# Reshaping a minibinder for UPF0122 protein HMPREF0634_0978

The target was UPF0122 protein HMPREF0634_0978 from Peptostreptococcus.

Target sequence: MDIQKMVEIEILYSQYGPLLTDKQRDILSMYYEEDYSLGEISNILGTSRQSIFDSLKRSEKSLRDYEAKLGMVKKFKNIDEEINKLADKVENLGKKSGNLEESSQLIELIDKIRELI

Starting minibinder: SYSASPYGIAYAVMRRYFGDRGEFDEDSEDDLRLFLAVIKAYRRVRRRYGEDELDADELVEAVLDEVERAR

Folding the sequences together gives this model.
């Protein structure tokens, strides 16, 4: 499996996993997080390899469809990038002005914002 | 309570590995493998400690420890 697909699915699963059924989450977790093969999952659950494969494909499609409709992964990535830029600017301003106490207080506020999102 | 998407925590942990060298390179297989390891570690930590048990700093440290154990 190509590493870029694995990263994509892990990110989508982290965001949208609660929208999947319990069975879909169990199969996805075994395959992508625990690195079980289709054969191993098949043995654990007592179902065919084809059924496991079909479940994975349906789950992957659902995850991609949720992102296509909701865009929350893209939104949070963009917000994280902008917050990091803001933090950099605040630190640089503090260094240039010598007002290190105020810049530190602003960084603490930025960190609180990071915890909220 | 912890709020952020896995991106927030994962990037915080990734910054520990990159330091001042710059940003995560989406075209680097090594960086992608590290990011995948970090995401997997994050999910293991979240299963272990529950949603509100760790604050953000504790969560980052726990994920970092989990990545180092798996390497």
């Amino acid at each position: 499996m190509d590493i870029q697909k694995m990263v994509e699915i892990e990110i989508l699963y982290s965001q949208y996993g609660p929208l999947l059924t319990d069975k879909q989450r169990d199969i996805l977790s075994m395959y992508y997080e625990e690195d079980y093969s289709l054969g191993e999952i098949s043995n654990i659950l007592g179902t065919s390899r084809q059924s496991i494969f079909d479940s994975l494909k349906r789950s992957e499609k659902s995850l991609r469809d949720y992102e296509a409709k909701l865009g929350m992964v893209k939104k949070f990535k963009n917000i994280d990038e902008e917050i990091n830029k803001l933090a950099d600017k605040v630190e640089n301003l503090g260094k240039k002005s010598g007002n290190l106490e105020e810049s530190s207080q602003l960084i603490e506020l930025i960190d609180k914002i990071r915890e909220l999102i | 309570s912890y709020s952020a998407s896995p991106y927030g925590i994962a990037y915080a942990v990734m910054r520990r590995y990159f330091g001042d060298r710059g940003e995560f390179d989406e075209d680097s297989e090594d960086d992608l493998r590290l990011f995948l390891a970090v995401i997997k570690a994050y999910r293991r930590v979240r299963r272990r400690y529950g949603e509100d048990e760790l604050d953000a700093d504790e969560l980052v440290e726990a994920v970092l420890d989990e990545v180092e154990r798996a390497r």

All structures and binding effects here are model predictions, not experimental findings.

## Helix 2 and its neighbors

With R15Q+L36K+R43V, the binder's predicted engagement with the target was impaired. The variant could not be placed reliably, so only the old contacts offered clues. On binder helix 2, L36 had packed against target I3, M6, V7 and E10, while R43 formed salt bridges with target E10 and E33. Charging the leucine's site and removing the arginine plausibly outweighed any relief from neutralizing helix 1's R15, near the like-charged target R114.

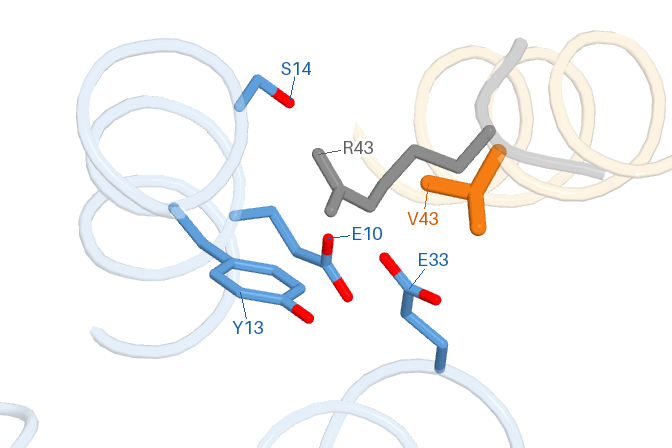
R43V laid onto the earlier pose near target E10, Y13, S14 and E33, with the old side chain gray, the new one orange and target residues blue. The close-ups each come from a single predicted structure, whose polar contacts are dashed; only those that persist from model to model count as bonds in the text.

The starting design remained the parent, the best design so far, and with R33V its predicted binding went down. This helix 2 arginine had rested against target I3, and the variant found no dependable pose. Valine may have been too short to reach I3, and its branched shape also suits helices poorly.

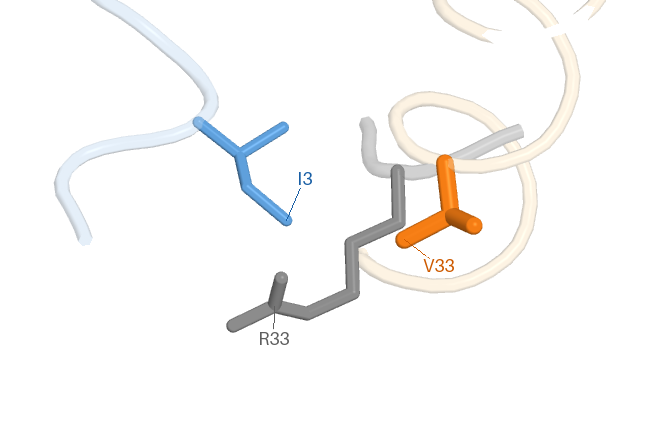
R33V beside target I3.

The P6M+Y7V+E26H variant was predicted to bind worse, and its placement was uncertain. In the parent's helix 1, P6 lay against target S14, and Y7 against target I11, V73 and K77. Binder loop residue E26 formed a salt bridge with that same lysine. Losing the broad ring or the negative charge could have hurt, but the step did not separate the substitutions.

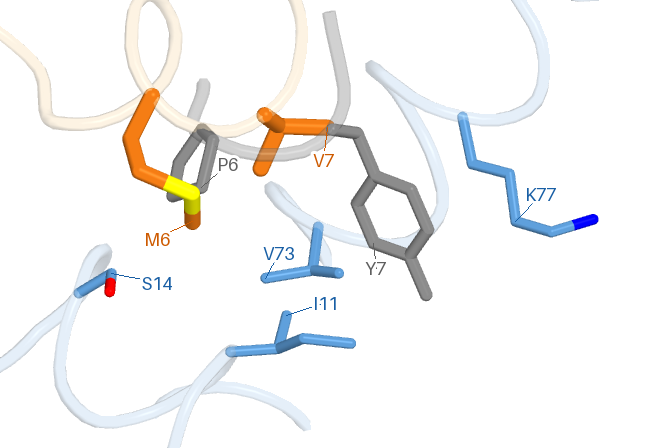
Y7V and P6M with target I11, S14, V73 and K77.

L32K was a predicted setback. On binder helix 2, L32 had nestled against target I3, Q4 and V7, and with lysine no convincing complex emerged. This mostly hydrophobic patch probably offered a charged group little in exchange for the water it would have to shed.

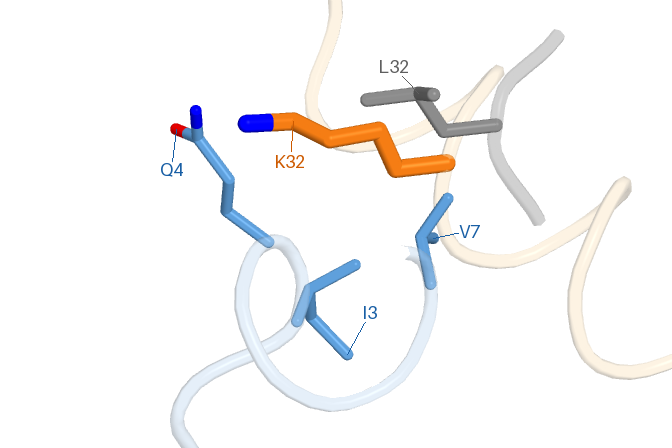
L32K next to target I3, Q4 and V7.

When the binder took on I39L, its modelled engagement was enhanced. Both side chains packed from helix 2 against target E10, while binder S5 gained packing with target I117 elsewhere. Leucine keeps isoleucine's size and hydrophobicity but branches farther from the backbone, which may have suited the helix or the local fit. This variant became the parent.

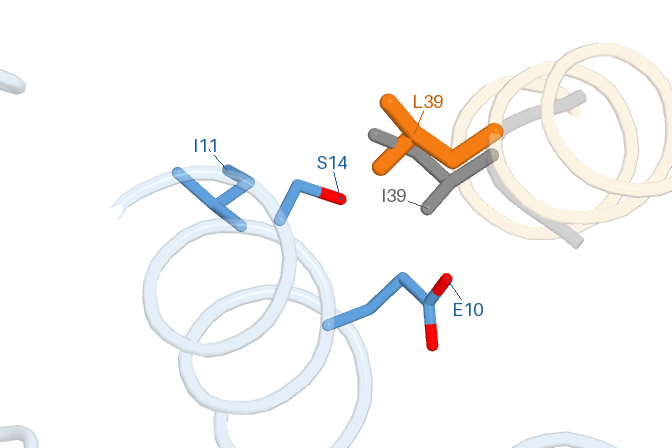
I39L with target E10, I11 and S14.

## The N-terminal loop and the helices around it

Predicted binding stayed put with A4R. The alanine, in the binder's N-terminal loop, had only grazed target L116 and I117, whereas arginine packed against target E115 and formed a salt bridge with it. However, binder S5 lost its hydrogen bond and packing with target I117, and binder Y7 came off target I11. The gains and losses apparently cancelled, and the parent was kept.

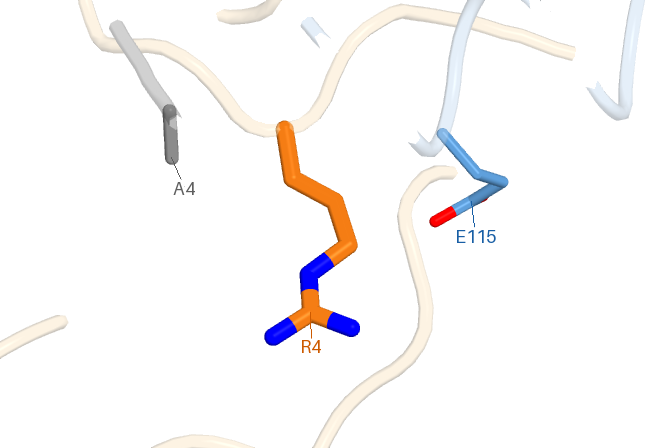
A4R near target E115, with the old binder laid onto the new pose.

The Y7F+Y11I+E26D variant bound worse in the model. At binder position 7, phenylalanine kept target F76 but traded I11 for K77. Also on helix 1, Y11 had packed against target D80, which isoleucine hardly reached. The shorter acid at loop position 26 lost the salt bridge to target K77 and merely brushed Q4. Reduced reach was a plausible cause, though no single substitution could be blamed.

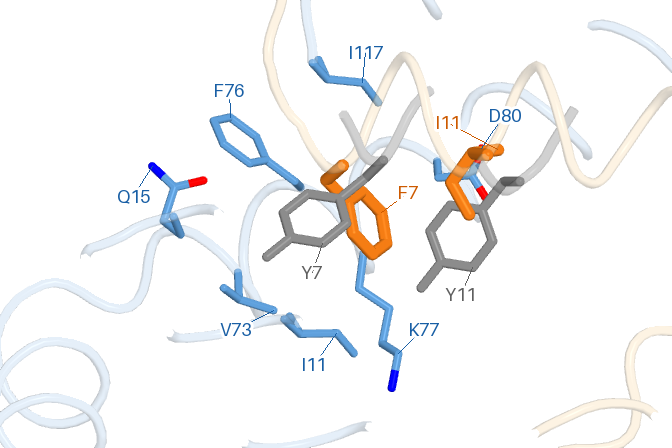
Y7F and Y11I among target residues including I11, F76, K77 and D80.

A4R+K40R+D55T was a predicted improvement and became the parent. Binder R4 again paired with target E115, and added a backbone hydrogen bond to target R114. On helix 2, R40 kept the lysine's bonds to the target's Y32 backbone and D35 while adding packing against E33. Binder loop residue T55 skimmed target E115, where aspartate had made no lasting contact.

The pose also shifted: binder S3 engaged target D80 and I117, as binder S5 let go of I117 and binder Y7 left target I11. Since A4R alone had been neutral, the gain presumably needed at least one of its companions.

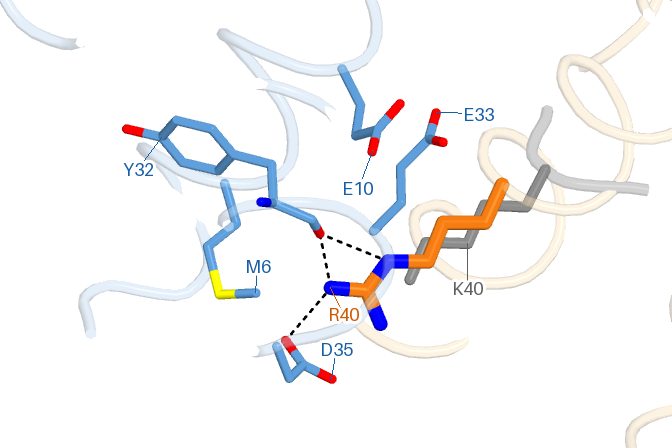
K40R with target M6, E10, Y32, E33 and D35.

With Y2A+P6S+F35M, predicted engagement was preserved, and the parent stayed. The binder's loop residue Y2 had packed against target N84, helix 1's P6 against target S14 and Q15, and helix 2's F35 against target V7 and I11. Their replacements made only glancing contacts, and binder L36 and R43 lost some packing too. Binder S5 regained a backbone hydrogen bond with target I117, but the contacts did not fully explain the tolerance.

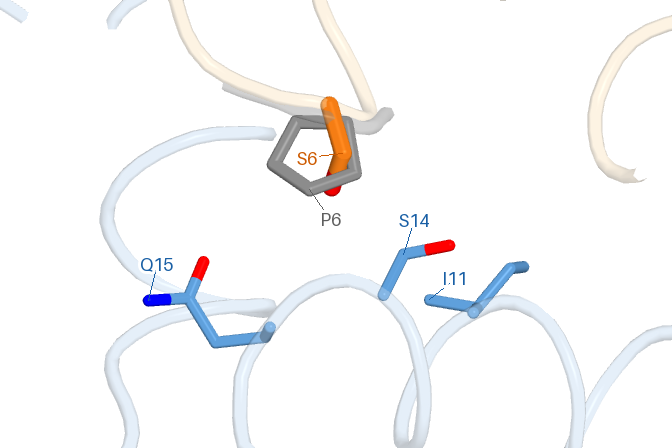
P6S near target I11, S14 and Q15.

Computed binding held level with L64V, which was not kept. Neither side chain at this helix 3 position made lasting contact with the target, so a smaller hydrophobic residue probably mattered little. A new hydrogen bond from binder Y2 to target N84 brought no evident benefit.

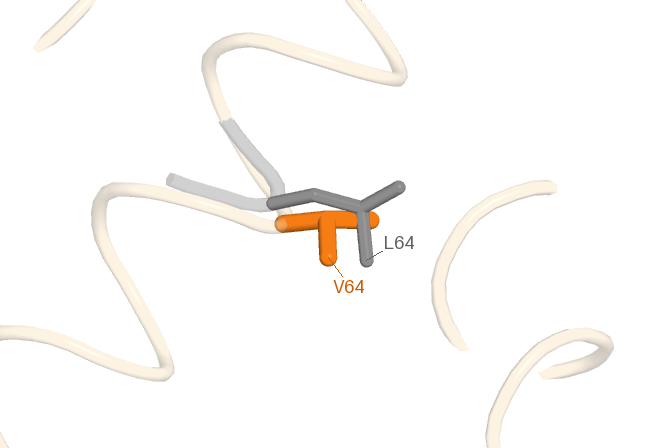
L64V, with no target residue close enough to draw.

The S5T variant was predicted to bind about as well as the parent and was set aside. Threonine, a serine with an extra methyl group, lay against target F76 as before. Along the same binder loop, S1 gained packing with target D111, while S3 and R4 lost backbone hydrogen bonds and R4 its packing against target E115. The loop seemed to have several comparable arrangements.

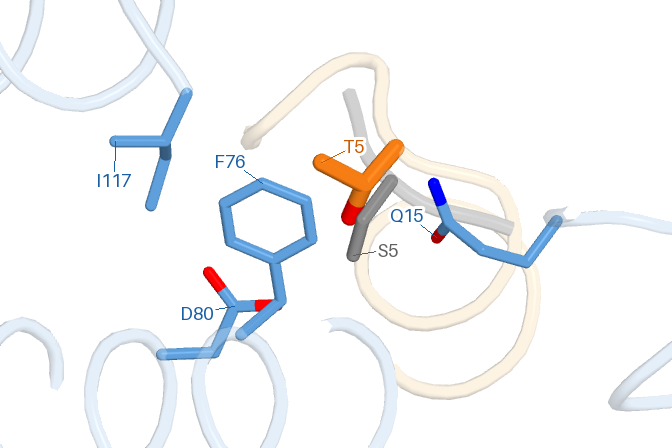
S5T with target Q15, F76, D80 and I117.

R4M+G8R+T55D was a large predicted setback. Methionine at binder position 4 gave up the links to target R114 and E115, binder S3 lost its hold on target D80 and I117, and binder D55 made no lasting contact. On helix 1, R8 gained a salt bridge with target D80 and packed against R114 and I117, but put its positive charge beside R114's. That repulsion, the loosened loop or both may have outweighed the new contacts.

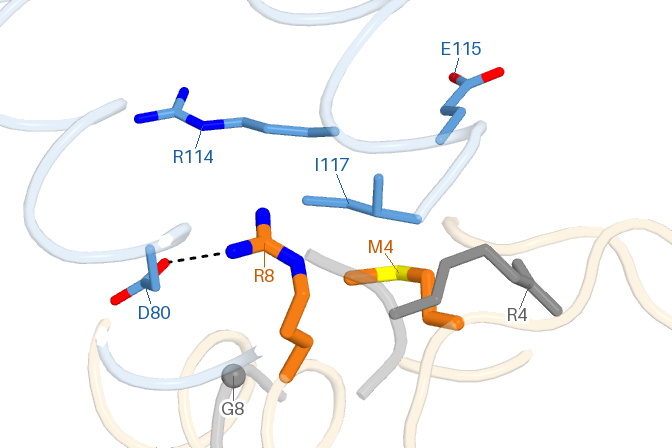
R4M and G8R with target D80, R114, E115 and I117.

## On and off the helical binding face

When the binder took on R16Y, its expected engagement was preserved. Neither residue at this helix 1 position held on to the target, which may be why such a different side chain was tolerated. Binder R43 lost its salt bridge with target E10 at no apparent cost. The parent was unchanged.

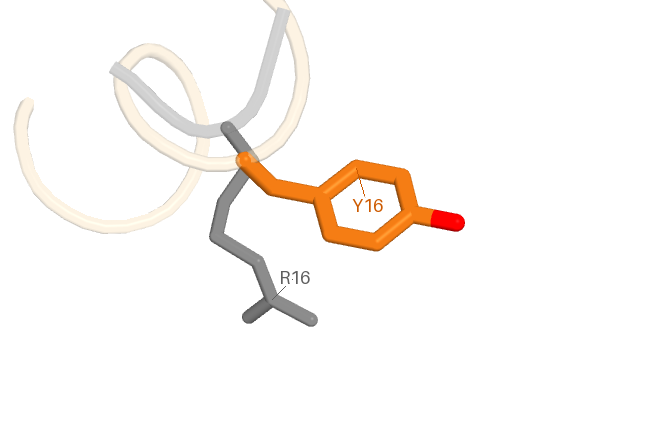
R16Y, with no target residue within drawing range.

Predicted binding went down with R43K. The lysine on helix 2 still packed against target Y13, S14 and E33, but lost the salt bridges to E10 and E33 and the hydrogen bond to Y13. Positive charge alone seemed insufficient here. Arginine's flat guanidinium group can bond in several directions across a wider span than lysine's amine.

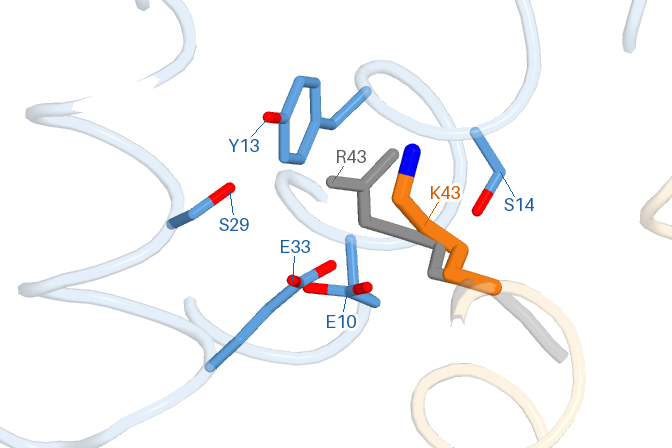
R43K among target E10, Y13, S14, S29 and E33.

The Y7E+R33L+F35D variant was predicted to bind far worse and had no trustworthy pose. In the parent, binder Y7 had leaned on target K77, binder R33 on target I3, and binder F35 on target V7 and I11. Methionine at position 35 had been tolerated in an earlier combination, so an acid facing those hydrophobic residues was a reasonable suspect. However, positions 7 and 33 had also featured in earlier losses.

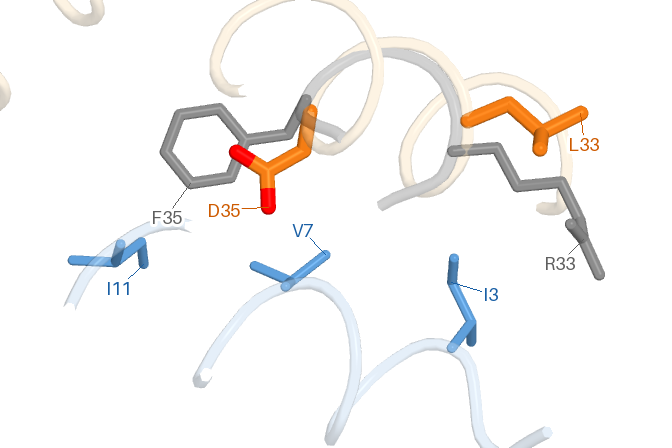
F35D and R33L laid onto the earlier pose beside target I3, V7 and I11.

Y17L was a predicted improvement and was carried forward. Neither residue at this helix 1 position made steady contact with the target, and binder R4 lost its backbone hydrogen bond to target R114. The contacts did not explain the gain, though leucine might have suited the binder's own fold better.

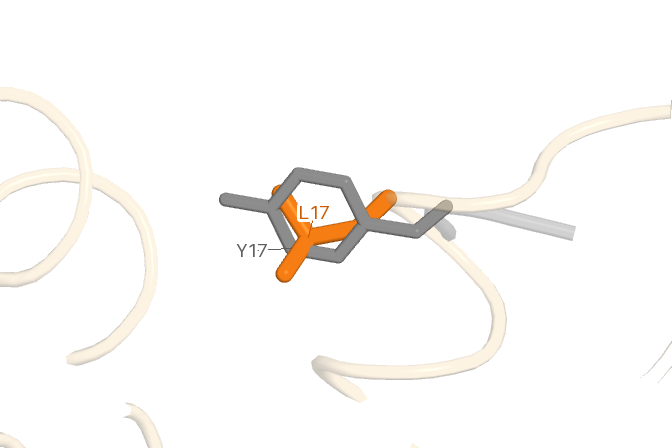
Y17L, with no target residue near enough to show.

## The binder's loops and the start of helix 1

With S1Q, modelled engagement was preserved. The binder's terminal serine had only brushed target N84 and R114, whereas glutamine made hydrogen bonds to both and packed against R114. Such bonds at a flexible chain end may barely repay the cost of ordering it and displacing water. The substitution was not kept.

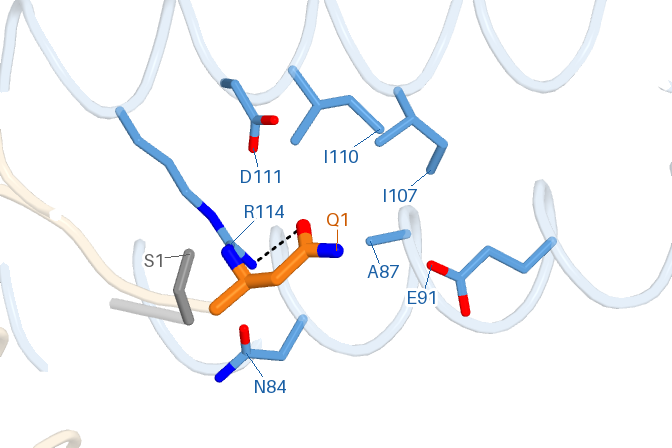
S1Q with target residues including N84, D111 and R114.

Predicted binding also stayed put with D27N, leaving the parent in place. This binder loop position had no persistent target contact as either acid or amide, so its charge seemed unimportant. Binder R4 recovered its backbone hydrogen bond to target R114 without a clear benefit.

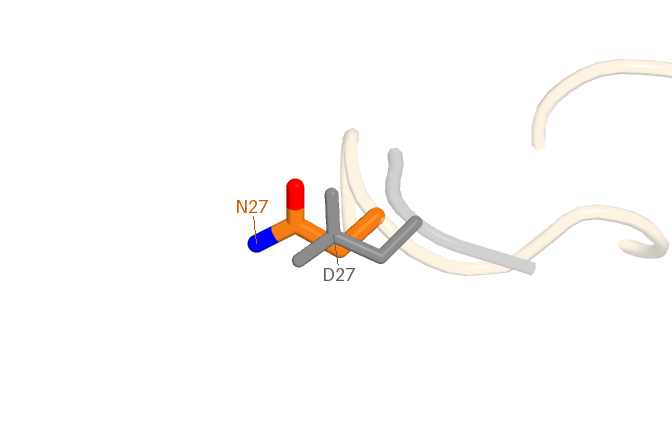
D27N, with no target residue close enough to appear.

The G8Y variant was predicted to bind far better and became the parent. On helix 1, glycine had grazed target D80, and tyrosine only lightly touched D80 and R114. The larger change lay in the binder's loop: Y2 gained packing against target F76 and I79 and a hydrogen bond to D80, while binder S3 and R4 gave up some contacts. The ring may have helped indirectly by reseating that loop. Unlike the arginine tried here earlier, it added bulk without a positive charge beside target R114.

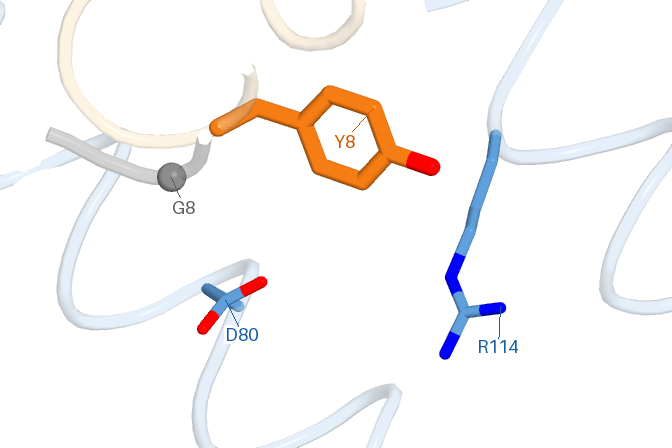
G8Y near target D80 and R114.

## The whole interface

The best design carried A4R+G8Y+Y17L+I39L+K40R+D55T. It was predicted to bind far better than the start, with a confidently modelled interface.

Final sequence: SYSRSPYYIAYAVMRRLFGDRGEFDEDSEDDLRLFLAVLRAYRRVRRRYGEDELTADELVEAVLDEVERAR

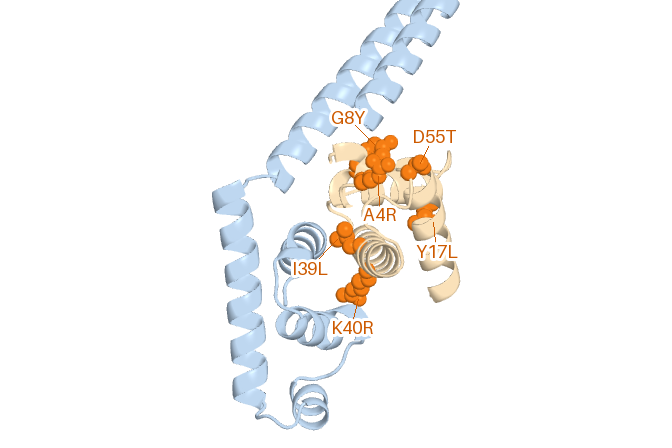
The final complex, with the target pale blue, the binder pale orange and side chains that differ from the start as orange spheres.

The predictions favored a helix 2 that met the target's I3, M6, V7, E10 and I11 with hydrophobic side chains: leucine at binder positions 32, 36 and 39, and phenylalanine, or possibly methionine, at 35. Alongside them, binder R33 fared better than valine against target I3.

Target E10 and E33 were met by binder arginines 40, 43 and 47. The evidence was clearest at 43, where even lysine fell short. R40 arrived only in combination, and R47 was never varied.

Around target F76, I79 and D80, the favored design used tyrosines at binder positions 2 and 7 for direct packing. Binder Y8 and L17 each improved the prediction with little or no target contact of their own.

The predictions argued against charge at binder position 32, and less directly at 35 and 36. Combined substitutions also cast doubt on losing the ring at position 7 and on placing a positive residue beside target R114. Extra polar contacts from the N-terminal loop were not enough alone, so the predictions favored keeping the hydrophobic face and its flanking arginines intact before tuning the edges.